Side-chain replacements in a nanobody against the sulfur carrier protein ThiS

The surface in question on the bacterial sulfur carrier protein ThiS spans several strands, a short helical stretch and the neighbouring loops. The binder is a 123-residue nanobody, numbered sequentially along its chain. All structures are computed, as is every judgement of whether binding rises or falls; nothing is measured.

Target sequence: MALVRLPRSLVDLFPALPRQAEVPDVGTVAELVASLDARWPGLRDRLCDEGPALREHINVFVDGERSGLSAPLRPDSVVIVLPAVAGG

Starting nanobody sequence: QVQLVESGGGLAKPGGSLRLSCVATGTIYNILMMGWYRQAPGKDRELVAEISSRGSTKYADSVKGRFTISRDDAKNAVYLQMSDLKSEDTAVYYCNIEFLTLPGGLIDLFEYWGQGTRVTVSS

Backbone model:
């Protein structure tokens, strides 16, 4: 069960979106995003473009390391989604 | 370890002013959102004001024009200037911060709440 943590700036855009969610049965960041979008429609569009690729203003960290959509997830991975302000 | 130190609460008369302060200490890489919430007895905790790392602010309708939030990133501090206080402003005020740490070069995200400071407005 992967754990995703979301910043307040994203949660404020989706009133029903929690700050943390458990996401079962996902092996990559891309699968995690798809699973989140199934539960909260529209969330993938905020995180990814049509390609899909992560939008330039979105950073994803898997177990503390900056990662892309193809990054693998362990069953106990912690995934943090941040706005690009952390980059500079 | 991060700690929040709140101050500035107390007793005020209607029409009076108070200034709340909240200072975060400890290992902090970056602070994202900072804010003040309040909870009156028997009521739900509500947002009073918040301020983003870019300085964007949001206020509860009940305090607009009377309260001003500000932050000082050099001191890791957030302030709430409360003016024209009313009896309905009586509550425990909680500081809230969203921040990052960088243990071993790995990013981590936290949210901390202060212990609360009481504000009482009575005539």
């Amino acid at each position: 069960m992967a754990l995703v943590r979301l910043p307040r700036s994203l949660v404020d855009l989706f009133p029903a979106l929690p700050r943390q969610a458990e996401v079962p049965d996902v092996g990559t960041v891309a699968e995690l995003v798809a699973s989140l979008d199934a539960r909260w429609p529209g969330l993938r569009d905020r995180l990814c473009d049509e390609g899909p690729a992560l939008r330039e203003h979105i950073n994803v960290f898997v177990d503390g390391e900056r990662s892309g959509l193809s990054a693998p997830l362990r069953p106990d991975s912690v995934v943090i989604v941040l706005p690009a302000v952390a980059g500079g | 370890q991060v700690q929040l130190v709140e101050s500035g609460g107390g007793l005020a008369k209607p029409g009076g002013s108070l200034r709340l302060s909240c200072v975060a200490t400890g290992t902090i890489y970056n602070i994202l959102m900072m804010g003040w919430y309040r909870q009156a007895p028997g009521k739900d905790r509500e947002l009073v004001a918040e301020i983003s790392s870019r300085g964007s602010t949001k206020y509860a309708d009940s305090v607009k024009g009377r309260f001003t939030i500000s932050r000082d990133d050099a001191k890791n501090a957030v302030y709430l200037q409360m003016s024209d206080l009313k009896s309905e402003d009586t509550a425990v005020y909680y500081c809230n911060i969203e921040f990052l740490t960088l243990p071993g070069g790995l990013i981590d995200l936290f949210e901390y709440w202060g212990q609360g400071t009481r504000v009482t407005v009575s005539s």

The starting nanobody has no reliably modelled binding position. Each mutant is built from, and compared with, the best design so far, called the parent sequence.

The Glu98Asp and Leu109Trp mutant shows poorer predicted binding. These replacements shorten an acidic side chain and enlarge a hydrophobic one, both in CDR3. Neither parent nor mutant docks convincingly, so no contacts explain the difference.

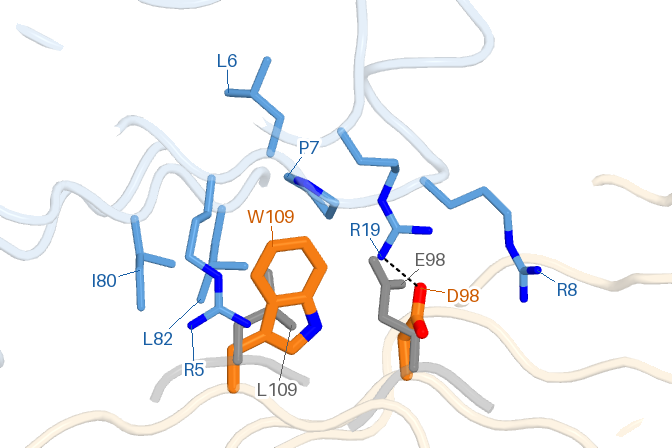
Glu98Asp and Leu109Trp near target Arg5, Arg8, Arg19 and Leu82, with old side chains gray, new ones orange and target residues blue. Only one of the repeated predictions is pictured each time, with dashes for its possible hydrogen bonds; a bond that most other predictions lack is treated as absent in the text.

Asn30Ala in CDR1 and Glu111Asp in CDR3 may render the binder more potent than the parent sequence, by prediction. A defined complex now emerges, in which Asp111 forms salt bridges with target Arg8 and Arg19, while Ala30 makes no lasting contact. The shorter acid plausibly suits this basic patch, although the two effects cannot be separated. Both replacements are carried forward.

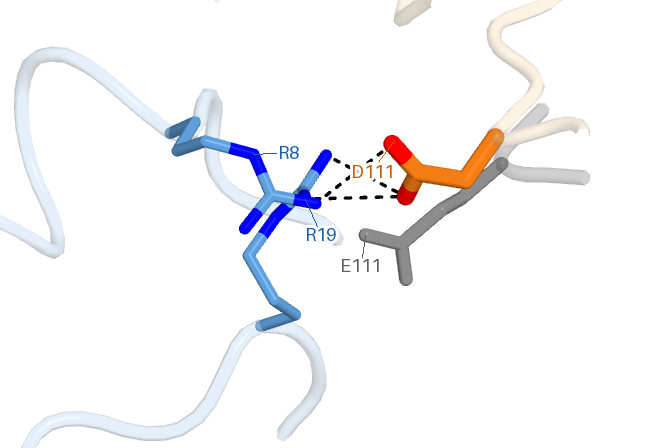
Glu111Asp with target Arg8 and Arg19.

With Leu32Thr and Asp111Pro, the binder is a much weaker predicted hit. In the parent, Leu32 of CDR1 rests against target Val85 and Asp111 pairs with the two arginines. Threonine offers less hydrophobic surface and proline has no charge, so either could account for the loss of a defined complex.

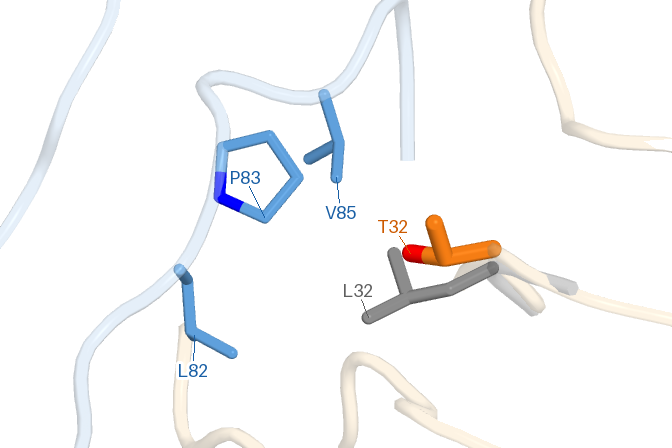
Leu32Thr, overlaid on the parent's pose, with target Leu82, Pro83 and Val85.

The Ile107Gly mutant shows poorer computed binding. Ile107 in CDR3 lies against target Phe61 and Gly64 and shares a backbone hydrogen bond with the latter. Glycine could still form that bond, but it removes the packing and probably loosens the loop. The mutant cannot be placed reliably.

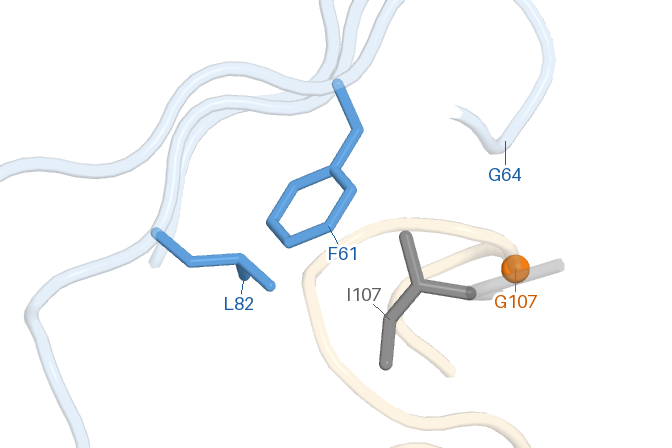
Ile107Gly, overlaid on the parent's pose, with target Phe61, Gly64 and Leu82.

Leu32Val together with Leu100Phe is expected to make the binder far less potent. The parent's Leu32 contacts target Val85 and its Leu100, in CDR3, contacts target Leu82; the mutant has no dependable binding position. Both new residues are hydrophobic, which suggests that size or shape matters at one or both sites.

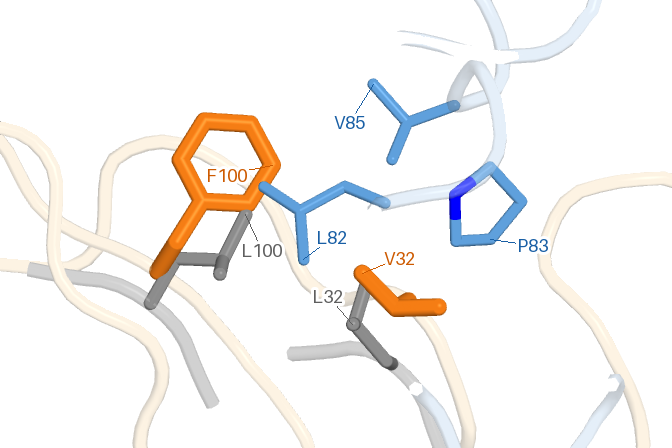
Leu32Val and Leu100Phe with target Leu82, Pro83 and Val85.

The Leu109Lys binder is a far weaker predicted hit and does not dock convincingly. Leu109 normally covers target Ile80 and Leu82, while its backbone hydrogen-bonds to target Arg5. Lysine would bring a positive charge onto this hydrophobic patch and close to an arginine, a likely double penalty.

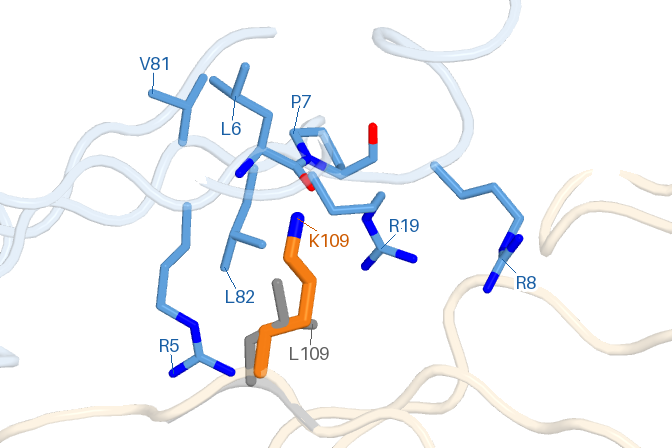
Leu109Lys, overlaid on the parent's pose, with target Arg5, Arg8, Arg19 and Leu82.

The Glu98Val mutant shows much poorer modelled binding. Glu98 lies along target Arg8, hydrogen-bonds to its backbone and forms a salt bridge with target Arg19. Short, nonpolar valine can make neither polar interaction, which probably explains why no defined complex remains.

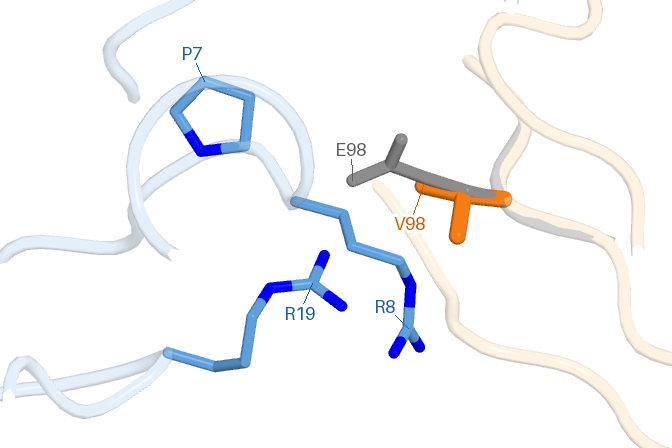
Glu98Val, overlaid on the parent's pose, with target Pro7, Arg8 and Arg19.

Arg54Glu in CDR2 is predicted to make the binder more potent. Arg54 only grazes target His57 and Ala84, and Glu54 only grazes target Val85, so direct contacts do not explain the gain. The charge reversal may suit an arginine-bearing site at longer range. Glu54 joins the parent sequence.

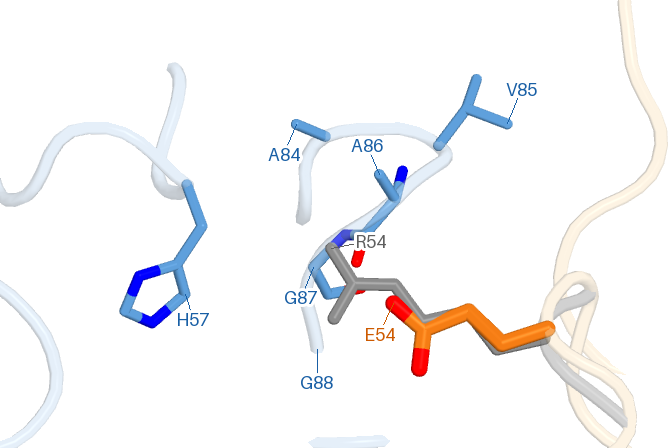
Arg54Glu with target His57, Ala84 and Val85.

With Ser53Phe and Asp108Gly, the binder is a weaker computed hit. In CDR2, Ser53 scarcely reaches target Val85, whereas Phe53 settles against both Pro83 and Val85. The binder's Glu50 also gains a salt bridge with target Arg8. In CDR3, however, Gly108 gives up the salt bridge from Asp108 to target Arg5 and merely brushes target Ile80. That loss may outweigh the gains.

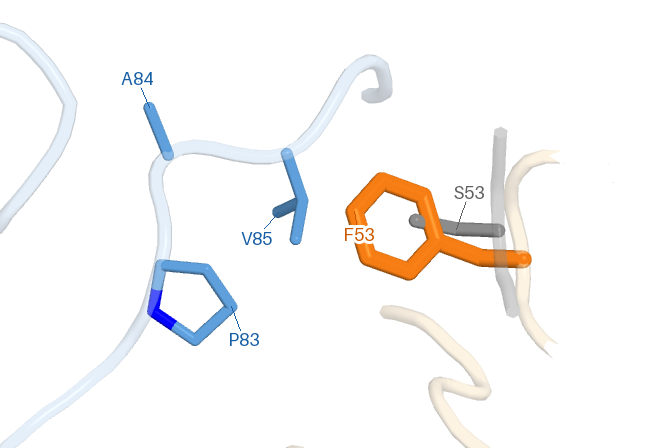
Ser53Phe with target Pro83, Ala84 and Val85.

The Ser53Trp and Glu98Tyr mutant shows far poorer predicted binding and has no reliable position on the target. Tryptophan adds bulk where serine made little contact. Tyrosine replaces an acid that packs against target Pro7 and Arg8, bonds to the Arg8 backbone and pairs with Arg19. Losing this carboxylate would fit the Glu98Val result, though tryptophan may contribute.

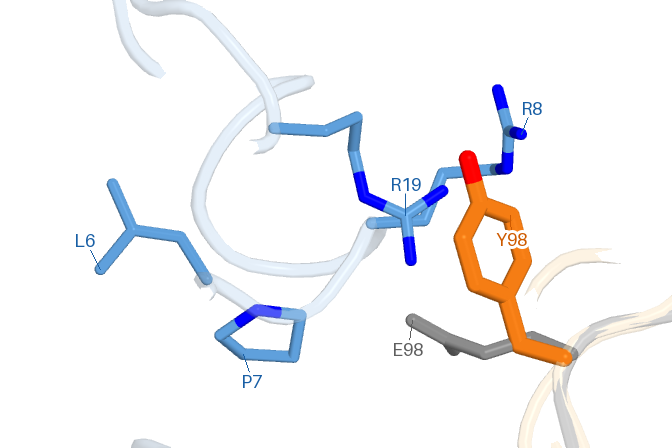
Glu98Tyr, overlaid on the parent's pose, with target Pro7, Arg8 and Arg19.

Ser53Phe combined with Phe99Tyr is expected to render the binder more potent. Phe53 again turns a marginal contact into packing against target Pro83 and Val85, this time with Asp108 retained. Position 99 in CDR3 has no persistent target contact with either residue. The added hydrophobic contact is a plausible cause, but an indirect effect of Tyr99 is not excluded. Both replacements are kept.

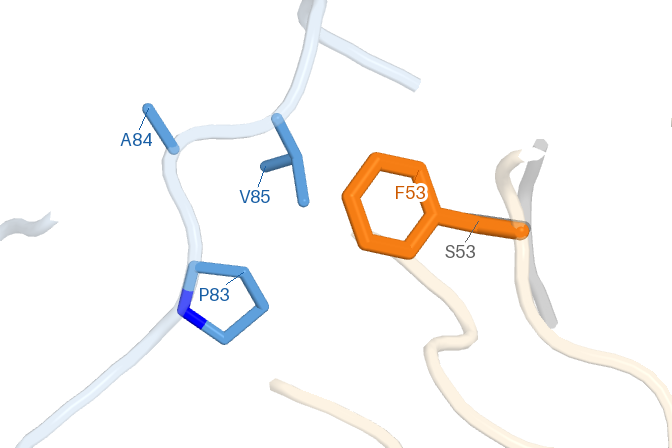
Ser53Phe with target Pro83, Ala84 and Val85.

The Leu100Thr binder is a much weaker predicted hit. Thr100 still contacts target Leu82, and the binder's Ala30 now reaches target Val85, but CDR3 loosens elsewhere. Its Leu106 leaves target Gly64, Ile107 loses the backbone hydrogen bond to that glycine, and Leu109 leaves target Ile80. Leucine at position 100 therefore seems to support the seating of the whole loop.

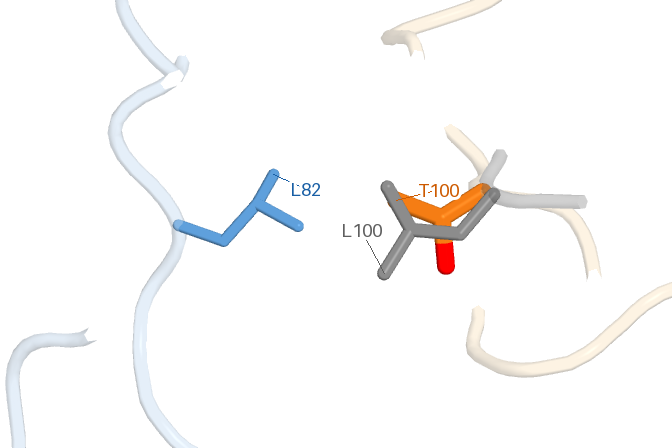
Leu100Thr with target Leu82.

The Phe53Ser and Leu100Thr mutant shows much poorer computed binding. Serine surrenders the packing against target Pro83 and Val85. Thr100 stays on target Leu82 and Ala30 again meets target Val85, while Leu106 and Ile107 lose the same links to target Gly64. Because Leu100Thr alone is already very costly, this says little about position 53.

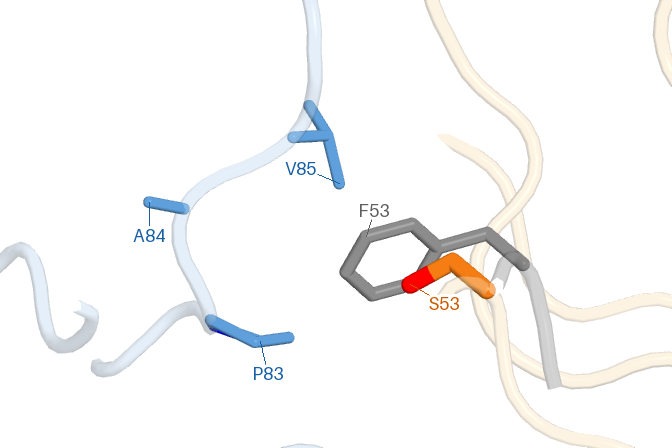
Phe53Ser with target Pro83, Ala84 and Val85.

Leu106Tyr in CDR3 is predicted to leave the binder less potent. Leucine contacts target Gly64, and tyrosine keeps that contact while extending to target Glu65. The wider contact does not account for the decline; the larger, more polar ring may simply fit this turn less well.

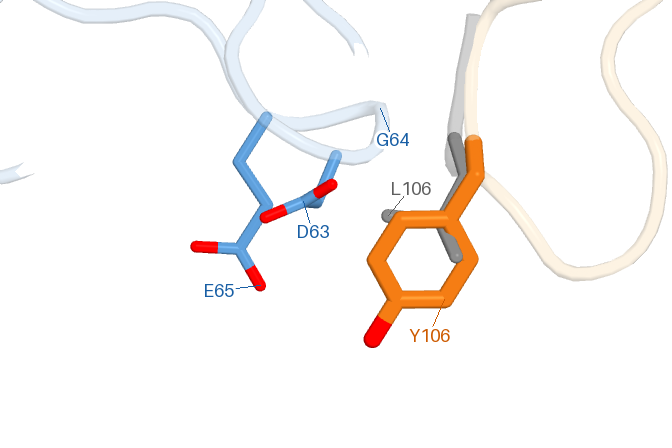
Leu106Tyr with target Asp63, Gly64 and Glu65.

With Leu100Thr and Leu106Ile, the binder is a far weaker modelled hit. Thr100 now only skims target Leu82, and Ile106 loses the contact that leucine made with target Gly64. The binder's Leu109 picks up target Leu6 and Pro7, but the backbone hydrogen bonds from Ile107 to target Gly64 and from Leu109 to target Arg5 both disappear. The loop appears displaced, and the share due to Ile106 is uncertain.

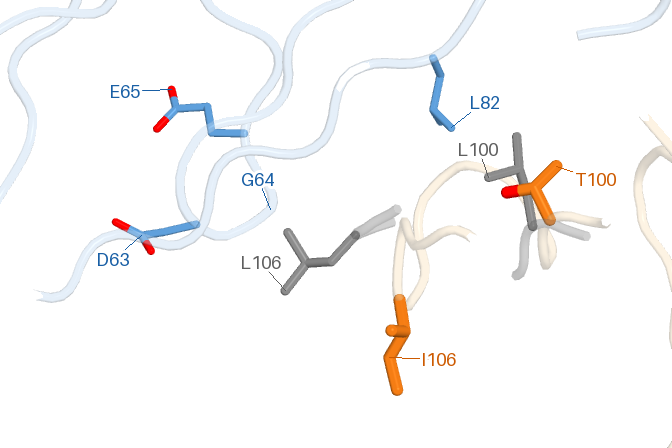
Leu100Thr and Leu106Ile with target Asp63, Gly64, Glu65 and Leu82.

The Phe110His mutant shows better predicted binding. At this CDR3 position, phenylalanine and histidine alike make only glancing contact with target Arg5, leaving the gain unexplained by contacts. A smaller, more polar ring may be preferable where little is buried against the target. His110 is retained.

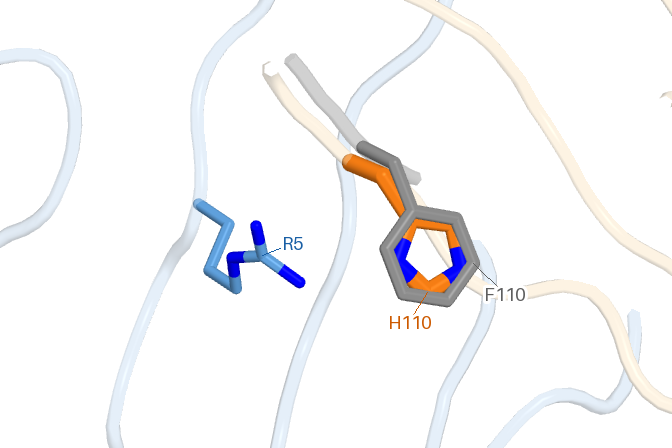
Phe110His with target Arg5.

This mutant is the best design overall, carrying Asn30Ala, Ser53Phe, Arg54Glu, Phe99Tyr, Phe110His and Glu111Asp. Its predicted binding is far better than that of the starting nanobody, and its interface is modelled with confidence.

Final nanobody sequence: QVQLVESGGGLAKPGGSLRLSCVATGTIYAILMMGWYRQAPGKDRELVAEISFEGSTKYADSVKGRFTISRDDAKNAVYLQMSDLKSEDTAVYYCNIEYLTLPGGLIDLHDYWGQGTRVTVSS

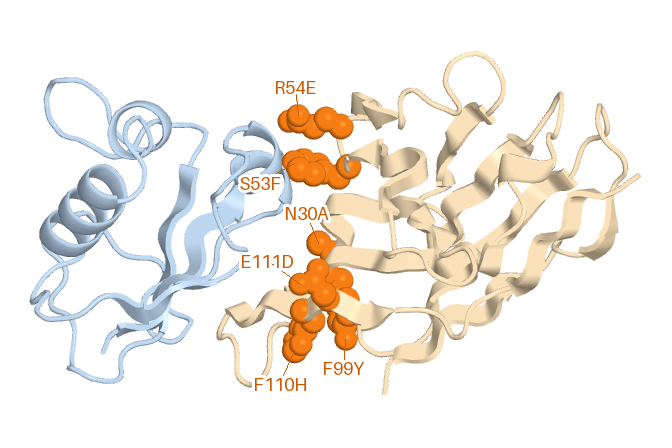
The final complex, with the target pale blue, the binder pale orange and side chains that differ from the start as orange spheres.

For this target, the predictions favor a CDR3 that combines acids with aliphatic side chains. Glu98 and Asp111 pair with target Arg19, and Asp108 pairs with target Arg5. Target Arg8 is further held by hydrogen bonds from the binder's Tyr37, Asn96 and Glu98, and by packing from Met33. The binder's Glu50 lies near target Asp12, a possible repulsion that remains untested.

On the hydrophobic side, the predictions favor leucine at positions 100 and 109 over target Leu82 and Ile80, with Leu106 and Ile107 against target Gly64 and Phe61, and with the backbone hydrogen bonds to target Gly64 and Arg5 intact. Phenylalanine at position 53 appears to suit target Pro83 and Val85, though it is never tested alone, and the peripheral positions 54 and 110 do better with glutamate and histidine. The changes to avoid are removing the CDR3 acids, placing a positive charge at 109, trimming the side chains at 100 or 107, and introducing tyrosine at 106.